# Shaping a minibinder against a DJ-1/PfpI family protein

Our target is a protein of the DJ-1/PfpI family. The site we'll look at brings together its amino terminus, the end of a helix and several loops, with hydrophobic side chains bordered by charged ones.

Here is the target: MKVMVPLADGFEEIEAFAVIDILRRAGIEVDTVGLKGSIVESKHGVRVMADKRLNEINADKYDAIILPGGSPGYKNLANSNKLMEILKKFNDENKLIGAICASPLILAREGLLNDKKATAYPGLERKLPHPRGGRVVVDDNIVTSQGPGTAVEFALKIVEILAGVTKAERLKRELVV

And here is our starting minibinder, 70 residues long: MTEAEIRRFDAIIETAFRTGDYRFTDDEARIFRKMLKRARRLGDEQNQFLAKRALAAYEAGRRETAAKLR

Predicted starting complex, target first:
């Protein structure tokens, strides 16, 4: 299983790194993908070097895409036409799509949530076609969550889907969750 | 769904991931549909995901083959 985590300037650190850390602990291959360049600055000023740039990746090699939130990070993700094409292709192929915080609004705008239940950052879920109040919501191939405080739960659910419940439960114990 | 069919599902999926070959047969698609029904009943999110993704690849392959024959 191979996962891409796109990073844009203004991304939420807790949400991005919880996904990266926990999926890698599970033995899931994770590439961080910079939208414009290799160096990306987080919402709170952390500079990271992404593993790859968006123009260098072959989307066919990934099994999942996970969108971290953060403002302006989620808006910068939403402005990438190539990333929007990848989202639609993953949805058509029933690959896993995760979005947390404000990033579920990207999925709604692209029509991916028209018949699917989802959640988002508290208050933003009313902008979704089928909002739910759960901390992590799974509907078909789409996994959504609320924000930094649910990021560990969100990542563990992704591990359960990609690698199985036994591995997710072991990691939950190891992470003291 | 039988224990033998469950093991066959696991073997088909493992081979597809190892080889990158997602061209499934009609008989393999029958196994995927059985697993999807079982996984939904049991709340097995991993096997729901695997079965649905395999069926999507099977349907795409079938449409691609039909288009080439026209």
């Amino acid at each position: 299983m191979k996962v891409m985590v796109p990073l844009a300037d203004g991304f939420e650190e807790i949400e991005a790194f919880a996904v990266i850390d926990i999926l890698r602990r599970a033995g899931i291959e994770v590439d961080t993908v910079g939208l414009k360049g290799s160096i990306v600055e987080s919402k709170h000023g952390v500079r990271v070097m992404a593993d790859k740039r968006l123009n260098e990746i072959n989307a066919d090699k990934y099994d999942a895409i996970i969108l971290p939130g953060g403002s302006p990070g989620y808006k910068n993700l939403a402005n990438s036409n190539k990333l929007m094409e990848i989202l639609k292709k993953f949805n058509d192929e029933n690959k896993l799509i995760g979005a947390i915080c404000a990033s579920p609004l990207i999925l709604a705008r692209e029509g991916l949530l028209n018949d699917k239940k989802a959640t988002a950052y508290p208050g933003l879920e009313r902008k979704l076609p089928h909002p739910r109040g759960g901390r992590v919501v799974v509907d078909d191939n789409i996994v959504t969550s609320q924000g930094p405080g649910t990021a560990v739960e969100f990542a563990l659910k992704i591990v359960e889907i990609l690698a199985g419940v036994t591995k997710a439960e072991r990691l939950k114990r190891e992470l003291v969750v | 769904m039988t224990e033998a069919e469950i093991r066959r599902f696991d073997a088909i999926i493992e081979t597809a991931f190892r080889t990158g070959d997602y061209r499934f047969t009609d008989d393999e698609a029958r196994i995927f549909r059985k697993m999807l029904k079982r996984a939904r009943r049991l709340g097995d999110e991993q096997n729901q995901f695997l079965a649905k993704r395999a069926l999507a690849a099977y349907e795409a392959g079938r449409r691609e083959t039909a288009a080439k024959l026209r």

Every structure and binding outcome I describe comes from computation rather than experiment.

The binder meets the target mainly through its third helix, joined by Phe17 from the first. Each candidate is made from the working design, meaning the best so far, and compared with it. Only substitutions in a candidate that ranks higher are carried forward.

## F49W

We begin on the binder's third helix, where Phe49, lying against the target's Lys95, Leu96, Ile161 and Leu162, becomes tryptophan. Benchmarked against the starting design, F49W ranks higher for predicted binding, so we keep it.

Trp49 gives up Lys95 but reaches the target's Met1 and Asn141 and hydrogen bonds to the backbone of Asn94. Binder Gln46 also gains a hydrogen bond to the target's Leu162 backbone. The larger ring probably fills the site better while supplying an NH that phenylalanine lacks.

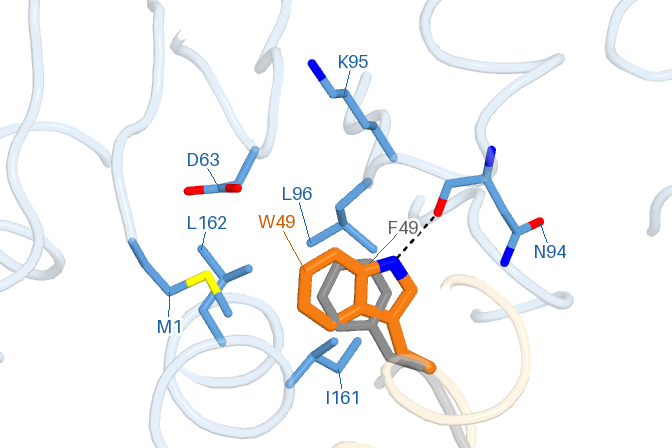
F49W near target Met1, Asn94, Leu96 and Ile161, with the old side chain gray, the new one orange and target residues blue. Each close-up shows one of several predicted models, with close polar atoms joined by dashes; the text counts only contacts that most of the models share.

## F17Y

Next, binder Phe17, which rests on the target's Met1, becomes tyrosine. The F17Y variant shows greatly reduced predicted binding.

No reliable bound arrangement emerges, so we have no new contacts to inspect. Tyrosine adds only a hydroxyl, which may be hard to accommodate here.

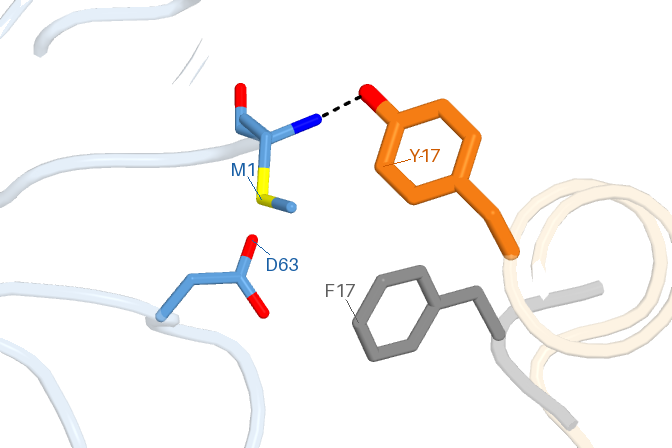
F17Y beside target Met1 and Asp63.

## W49D

Now aspartate replaces binder Trp49, which covers the target's Met1, Leu96, Ile161 and Leu162. If I had to sum up the prediction for W49D, it'd be much worse.

The binder can't be placed with confidence. Presumably a short, charged side chain both leaves the hydrophobic patch uncovered and is costly to pull out of water.

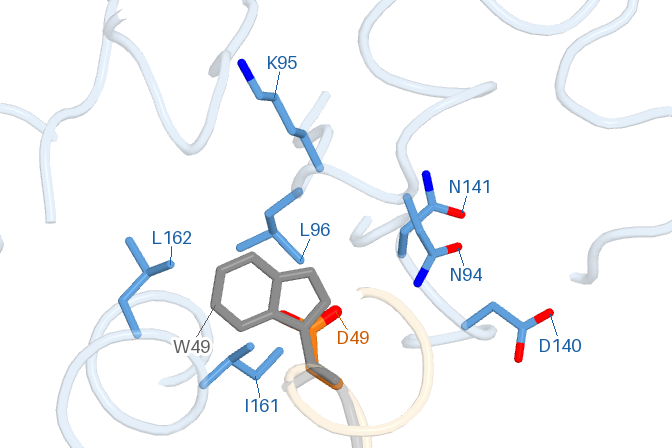
W49D laid onto the earlier design's pose, near target Leu96, Asp140, Ile161 and Leu162.

## F17I+Q46V

Here binder Phe17, against target Met1, becomes isoleucine, and binder Gln46, which touches target Ile161 and bonds to the Leu162 backbone, becomes valine. Against the working design, this pair ranks far lower for predicted binding.

There's no dependable model of the complex. Losing the aromatic ring or the hydrogen bond could each matter, and this candidate can't separate them.

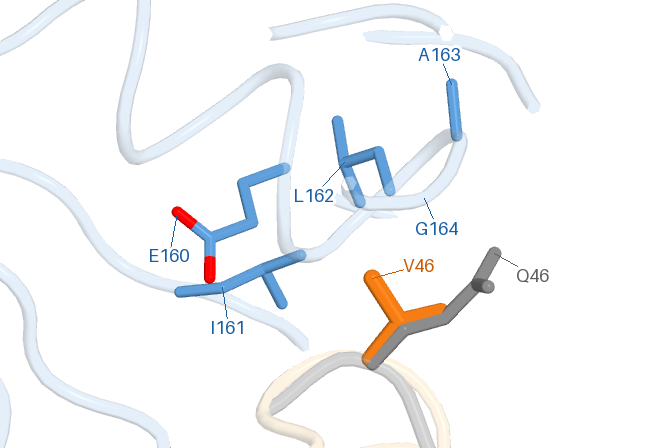
Q46V laid onto the earlier design's pose, beside target Ile161, Leu162 and Ala163.

## Q46L

This time binder Gln46, with its hydrogen bond to target Leu162, changes alone, to leucine. The Q46L variant shows sharply reduced binding in the prediction.

Again, no convincing complex forms. Leucine is roughly glutamine's size but its side chain can't hydrogen bond, which suggests that the backbone at this target helix end needs a polar partner.

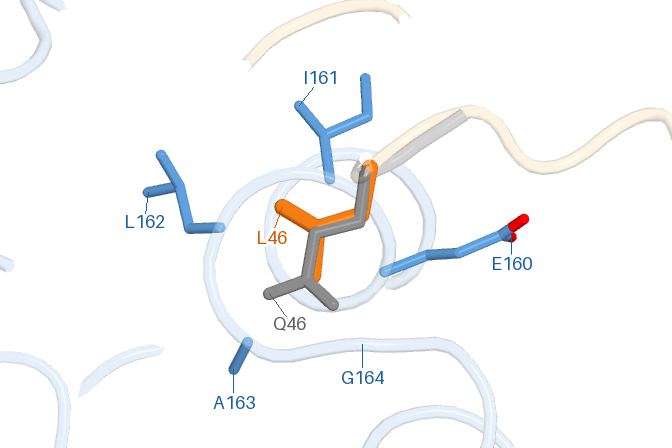
Q46L laid onto the earlier design's pose, beside target Glu160 through Gly164.

## E45N+L50M

Binder Glu45, salt-bridged to target Lys157 but close to the like-charged Glu160, becomes asparagine. Binder Leu50, just grazing target Met1, becomes methionine. In a word, the prediction is roughly neutral, and neither substitution is kept.

Asn45 hydrogen bonds to the target's Glu160, while Met50 stays peripheral. Losing an attraction and a repulsion together may come out about even.

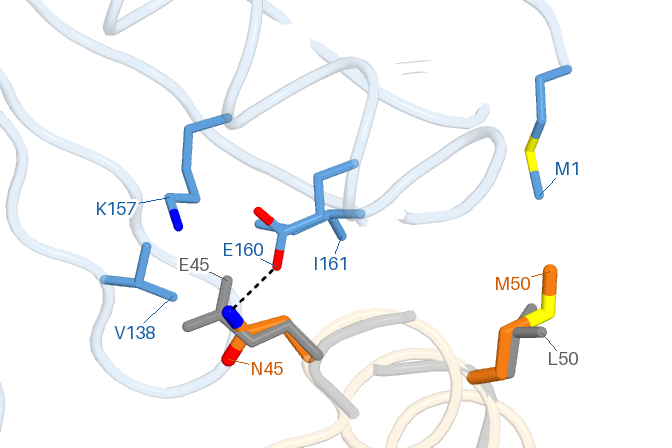
E45N+L50M with target Met1, Lys157 and Glu160.

## W49S

Serine now replaces binder Trp49, whose ring spans the hydrophobic patch and bonds to target Asn94. Benchmarked against the working design, W49S ranks far lower for predicted binding.

The binder finds no trustworthy position. Serine is uncharged, so aspartate's charge was probably not the whole problem; losing the large ring seems to be enough.

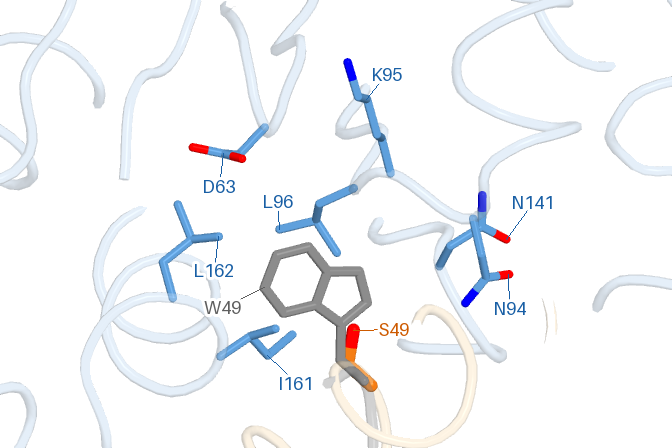
W49S laid onto the earlier design's pose, near target Asn94, Leu96, Ile161 and Leu162.

## K52N

Binder Lys52, which forms a salt bridge with target Asp140, becomes asparagine. The K52N variant shows essentially unchanged predicted binding, so lysine stays.

Asn52 still touches Asp140, now through a hydrogen bond that may stand in for the salt bridge. Meanwhile, binder Gln46 shifts its backbone bond from target Leu162 to Ile161.

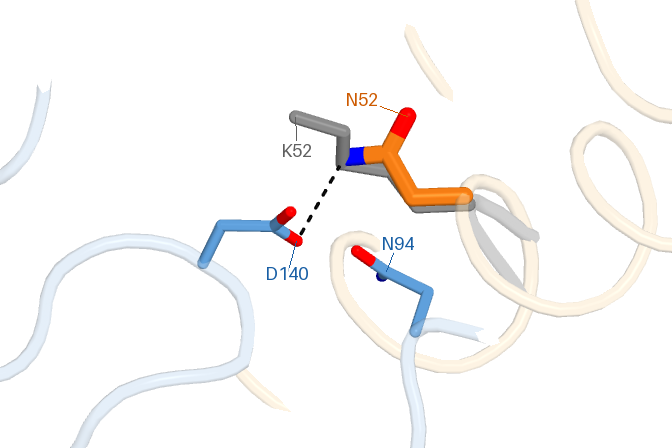
K52N with target Asn94 and Asp140.

## Q46R+A56V

Binder Gln46, against target Ile161 and bonded to Leu162, becomes arginine. Binder Ala56, which only brushes target Asp92, Glu93 and Asn94, becomes valine. If I had to sum up this prediction, it'd be much better. Both substitutions join Trp49 in the working design.

Arg46 hydrogen bonds to the backbones of target Ile161 and Leu162 and lies against Ile161 and Ala163. Val56 settles onto target Glu93 and Asn94. Arginine suits the free carbonyls at a helix end, and valine may close a gap, but we can't divide the credit.

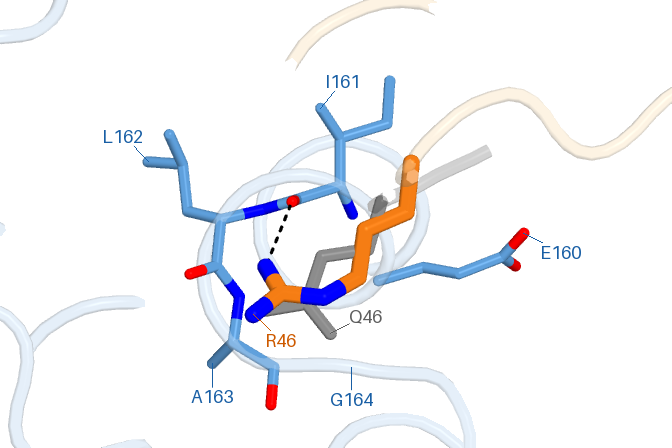
Q46R with target Ile161, Leu162 and Ala163.

## K52E

Binder Lys52, now touching target Asn94 while pairing with Asp140, becomes glutamate. Compared with the working design, K52E ranks far lower for predicted binding.

We get no credible bound structure. Since neutral asparagine was tolerated, the likely trouble is placing a negative charge beside the target's Asp140.

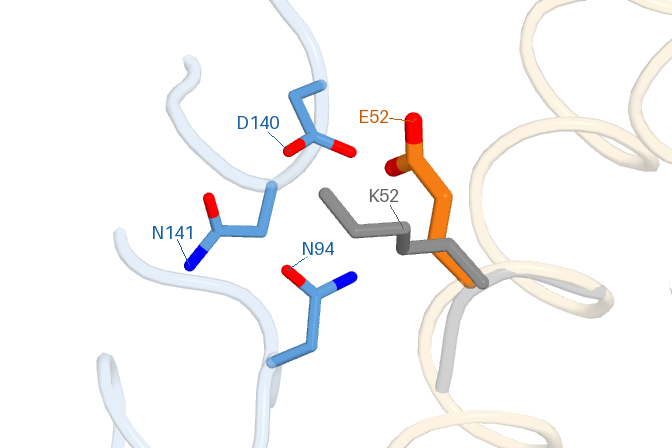
K52E laid onto the earlier design's pose, near target Asn94, Asp140 and Asn141.

## K52R

What about arginine in place of that same Lys52, beside target Asn94 and Asp140? The K52R variant shows about the same predicted binding and isn't kept.

Arg52 retains the Asn94 contact but makes no salt bridge, another suggestion that this bridge is dispensable.

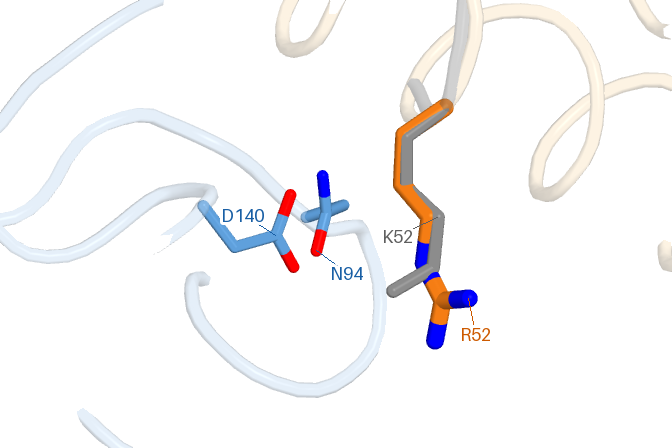
K52R with target Asn94 and Asp140.

## Y22R

Out in a binder loop, Tyr22, which scarcely reaches target Asp63, becomes arginine. In a word, the prediction for Y22R is better, and Arg22 enters the working design.

Arginine also only grazes Asp63, so the contacts don't explain the gain. Longer-range attraction to that acidic residue is one possibility.

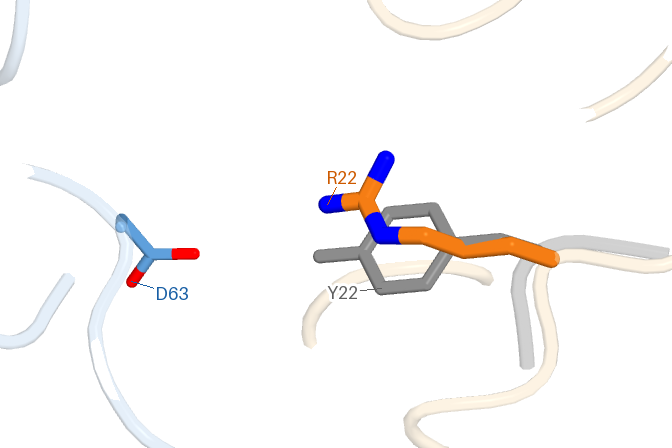
Y22R with target Asp63.

## F17W

Binder Phe17, which now rests on both Met1 and Asp63 of the target, becomes tryptophan. Benchmarked against the working design, F17W ranks lower for predicted binding.

Trp17 keeps Met1 and even hydrogen bonds to Asp63, so notice that a new bond doesn't guarantee a gain. The bulkier ring may simply fit less well.

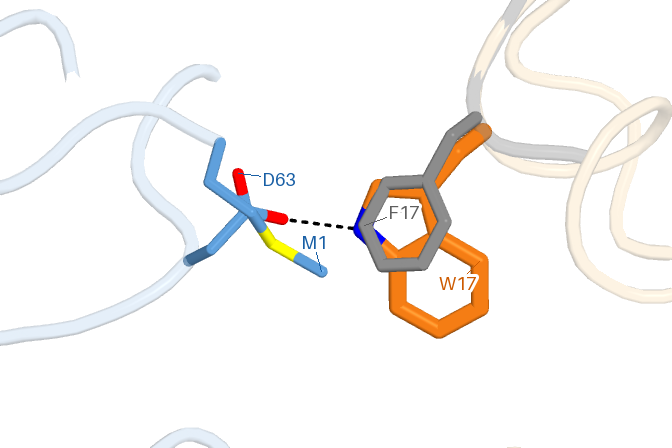
F17W with target Met1 and Asp63.

## F17W+K52R

Now tryptophan replaces binder Phe17, against target Met1 and Asp63, while arginine replaces binder Lys52, against target Asn94 and Asp140. This variant shows reduced predicted binding.

Trp17 touches only Met1. Arg52 keeps Asn94 and this time bridges to Asp140, and binder Glu45 adds contact with target Lys157. Given the single substitutions, Trp17 is the likelier cause of the loss.

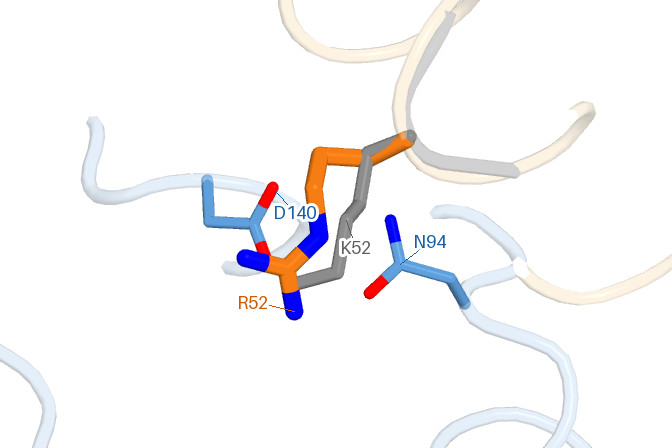
K52R, from the paired substitution, with target Asn94 and Asp140.

## E45R

Binder Glu45 touches target Val138, pairs with Lys157 and sits near Glu160. Arginine reverses its charge. If I had to sum up the prediction for E45R, it'd be about neutral, so glutamate stays.

Arg45 keeps only Val138. Binder Arg46 gains target Gly164 but loses its bond to Ile161, and binder Trp49 loses target Asn141. With both charges nearby on the target, position 45 may have little preference for either.

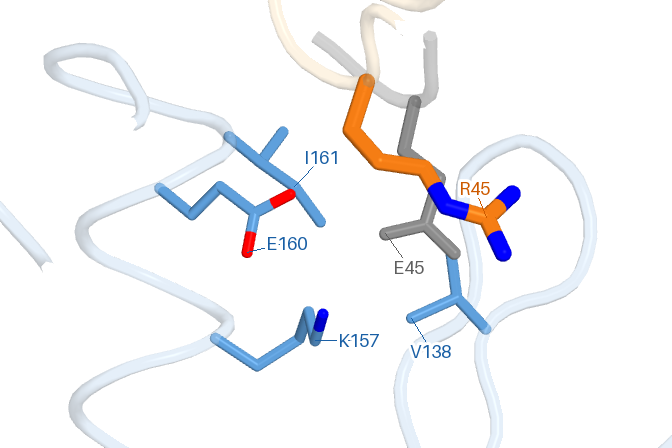
E45R with target Val138, Lys157 and Glu160.

## F17L+W49F

Binder Phe17, on target Met1 and Asp63, becomes leucine, and binder Trp49, on the hydrophobic patch, returns to phenylalanine. Set against the working design, the pair ranks lower for predicted binding.

Leu17 holds only Met1. Phe49 regains target Lys95 but loses Met1, Asn141 and the Asn94 bond, while binder Arg46 picks up target Gly164. Our earlier comparison at position 49 suggests that the reversal contributes; leucine's share is unknown.

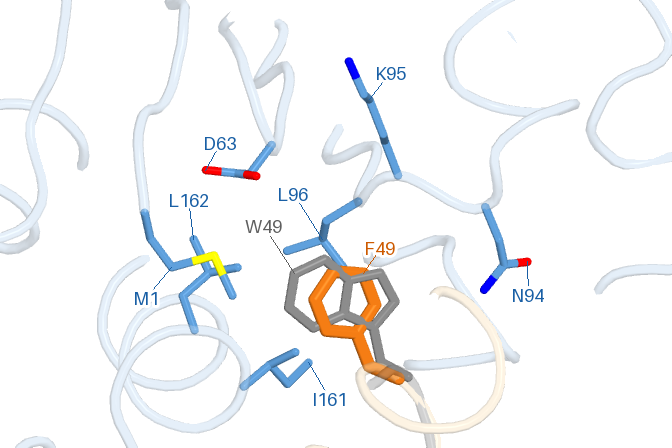
W49F with target Met1, Asn94, Lys95, Leu96 and Ile161.

## R46H

Binder Arg46, bonded to the backbones of target Ile161 and Leu162, becomes histidine. The R46H variant shows little change in predicted binding, and arginine stays.

His46 bonds to the Ile161 backbone and touches target Ile161, Ala163 and Gly164, while binder Trp49 loses target Asn141. Histidine is usually neutral, so donating a hydrogen bond probably matters more here than carrying a charge.

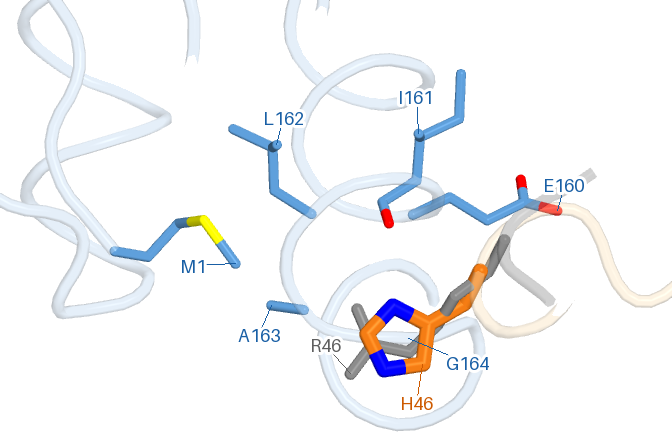
R46H with target Ile161, Leu162, Ala163 and Gly164.

## W49Q

Glutamine replaces binder Trp49, which lies across the hydrophobic patch and bonds to target Asn94. Summed up briefly, the prediction for W49Q is much worse.

The complex can't be modelled with confidence. Glutamine can donate a hydrogen bond, but apparently that is no replacement for a broad aromatic surface.

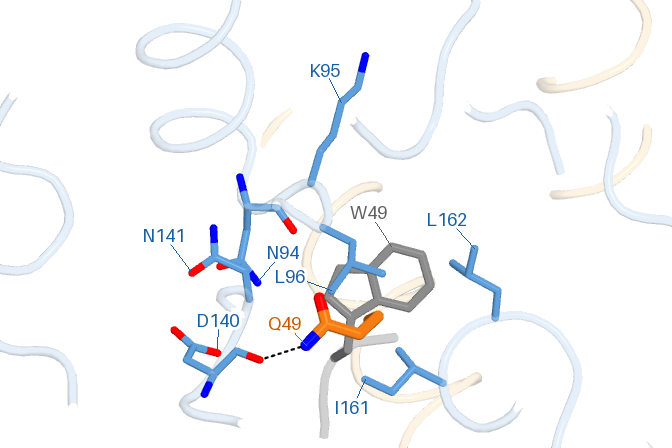
W49Q with target Asn94, Leu96, Ile161 and Leu162.

## What this target wants

Our best design carries Y22R+Q46R+F49W+A56V. It ranks far above the start for predicted binding, and its interface is modelled with confidence.

Here is its sequence: MTEAEIRRFDAIIETAFRTGDRRFTDDEARIFRKMLKRARRLGDERNQWLAKRALVAYEAGRRETAAKLR

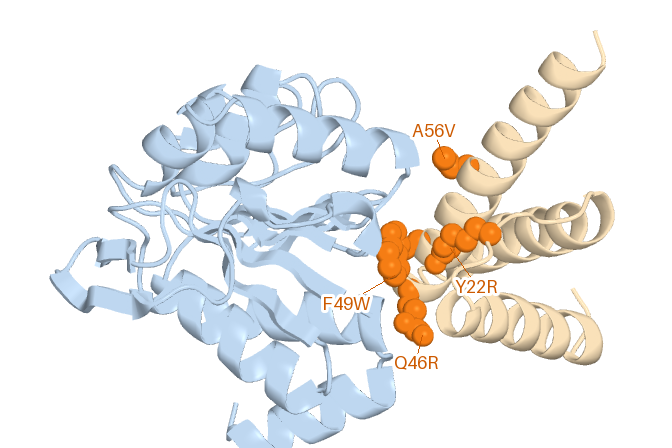
The whole final complex, with the target pale blue, the binder pale orange and side chains that differ from the start as orange spheres.

The predictions favor a large aromatic at binder position 49, over the target's Met1, Leu96, Ile161 and Leu162. Tryptophan, which also bonds to the Asn94 backbone, does best of those tried. At binder position 46 they favor a hydrogen bond donor, such as arginine or histidine, facing the target's helix end. At position 17 they favor phenylalanine, against target Met1 and Asp63.

Around that core, binder Val56 meets target Glu93 and Asn94, though its own contribution is untested, as is that of binder Arg53, salt-bridged to target Asp63. Arginine is favored over tyrosine at binder position 22, for unclear reasons. Position 52 accepts lysine, arginine or asparagine, and position 45 tolerates either charge.

As for what to avoid in the binder, the predictions argue against small or polar nonaromatic residues at 49, a purely hydrocarbon side chain at 46, tyrosine or tryptophan at 17, and a negative charge at 52, beside the target's Asp140.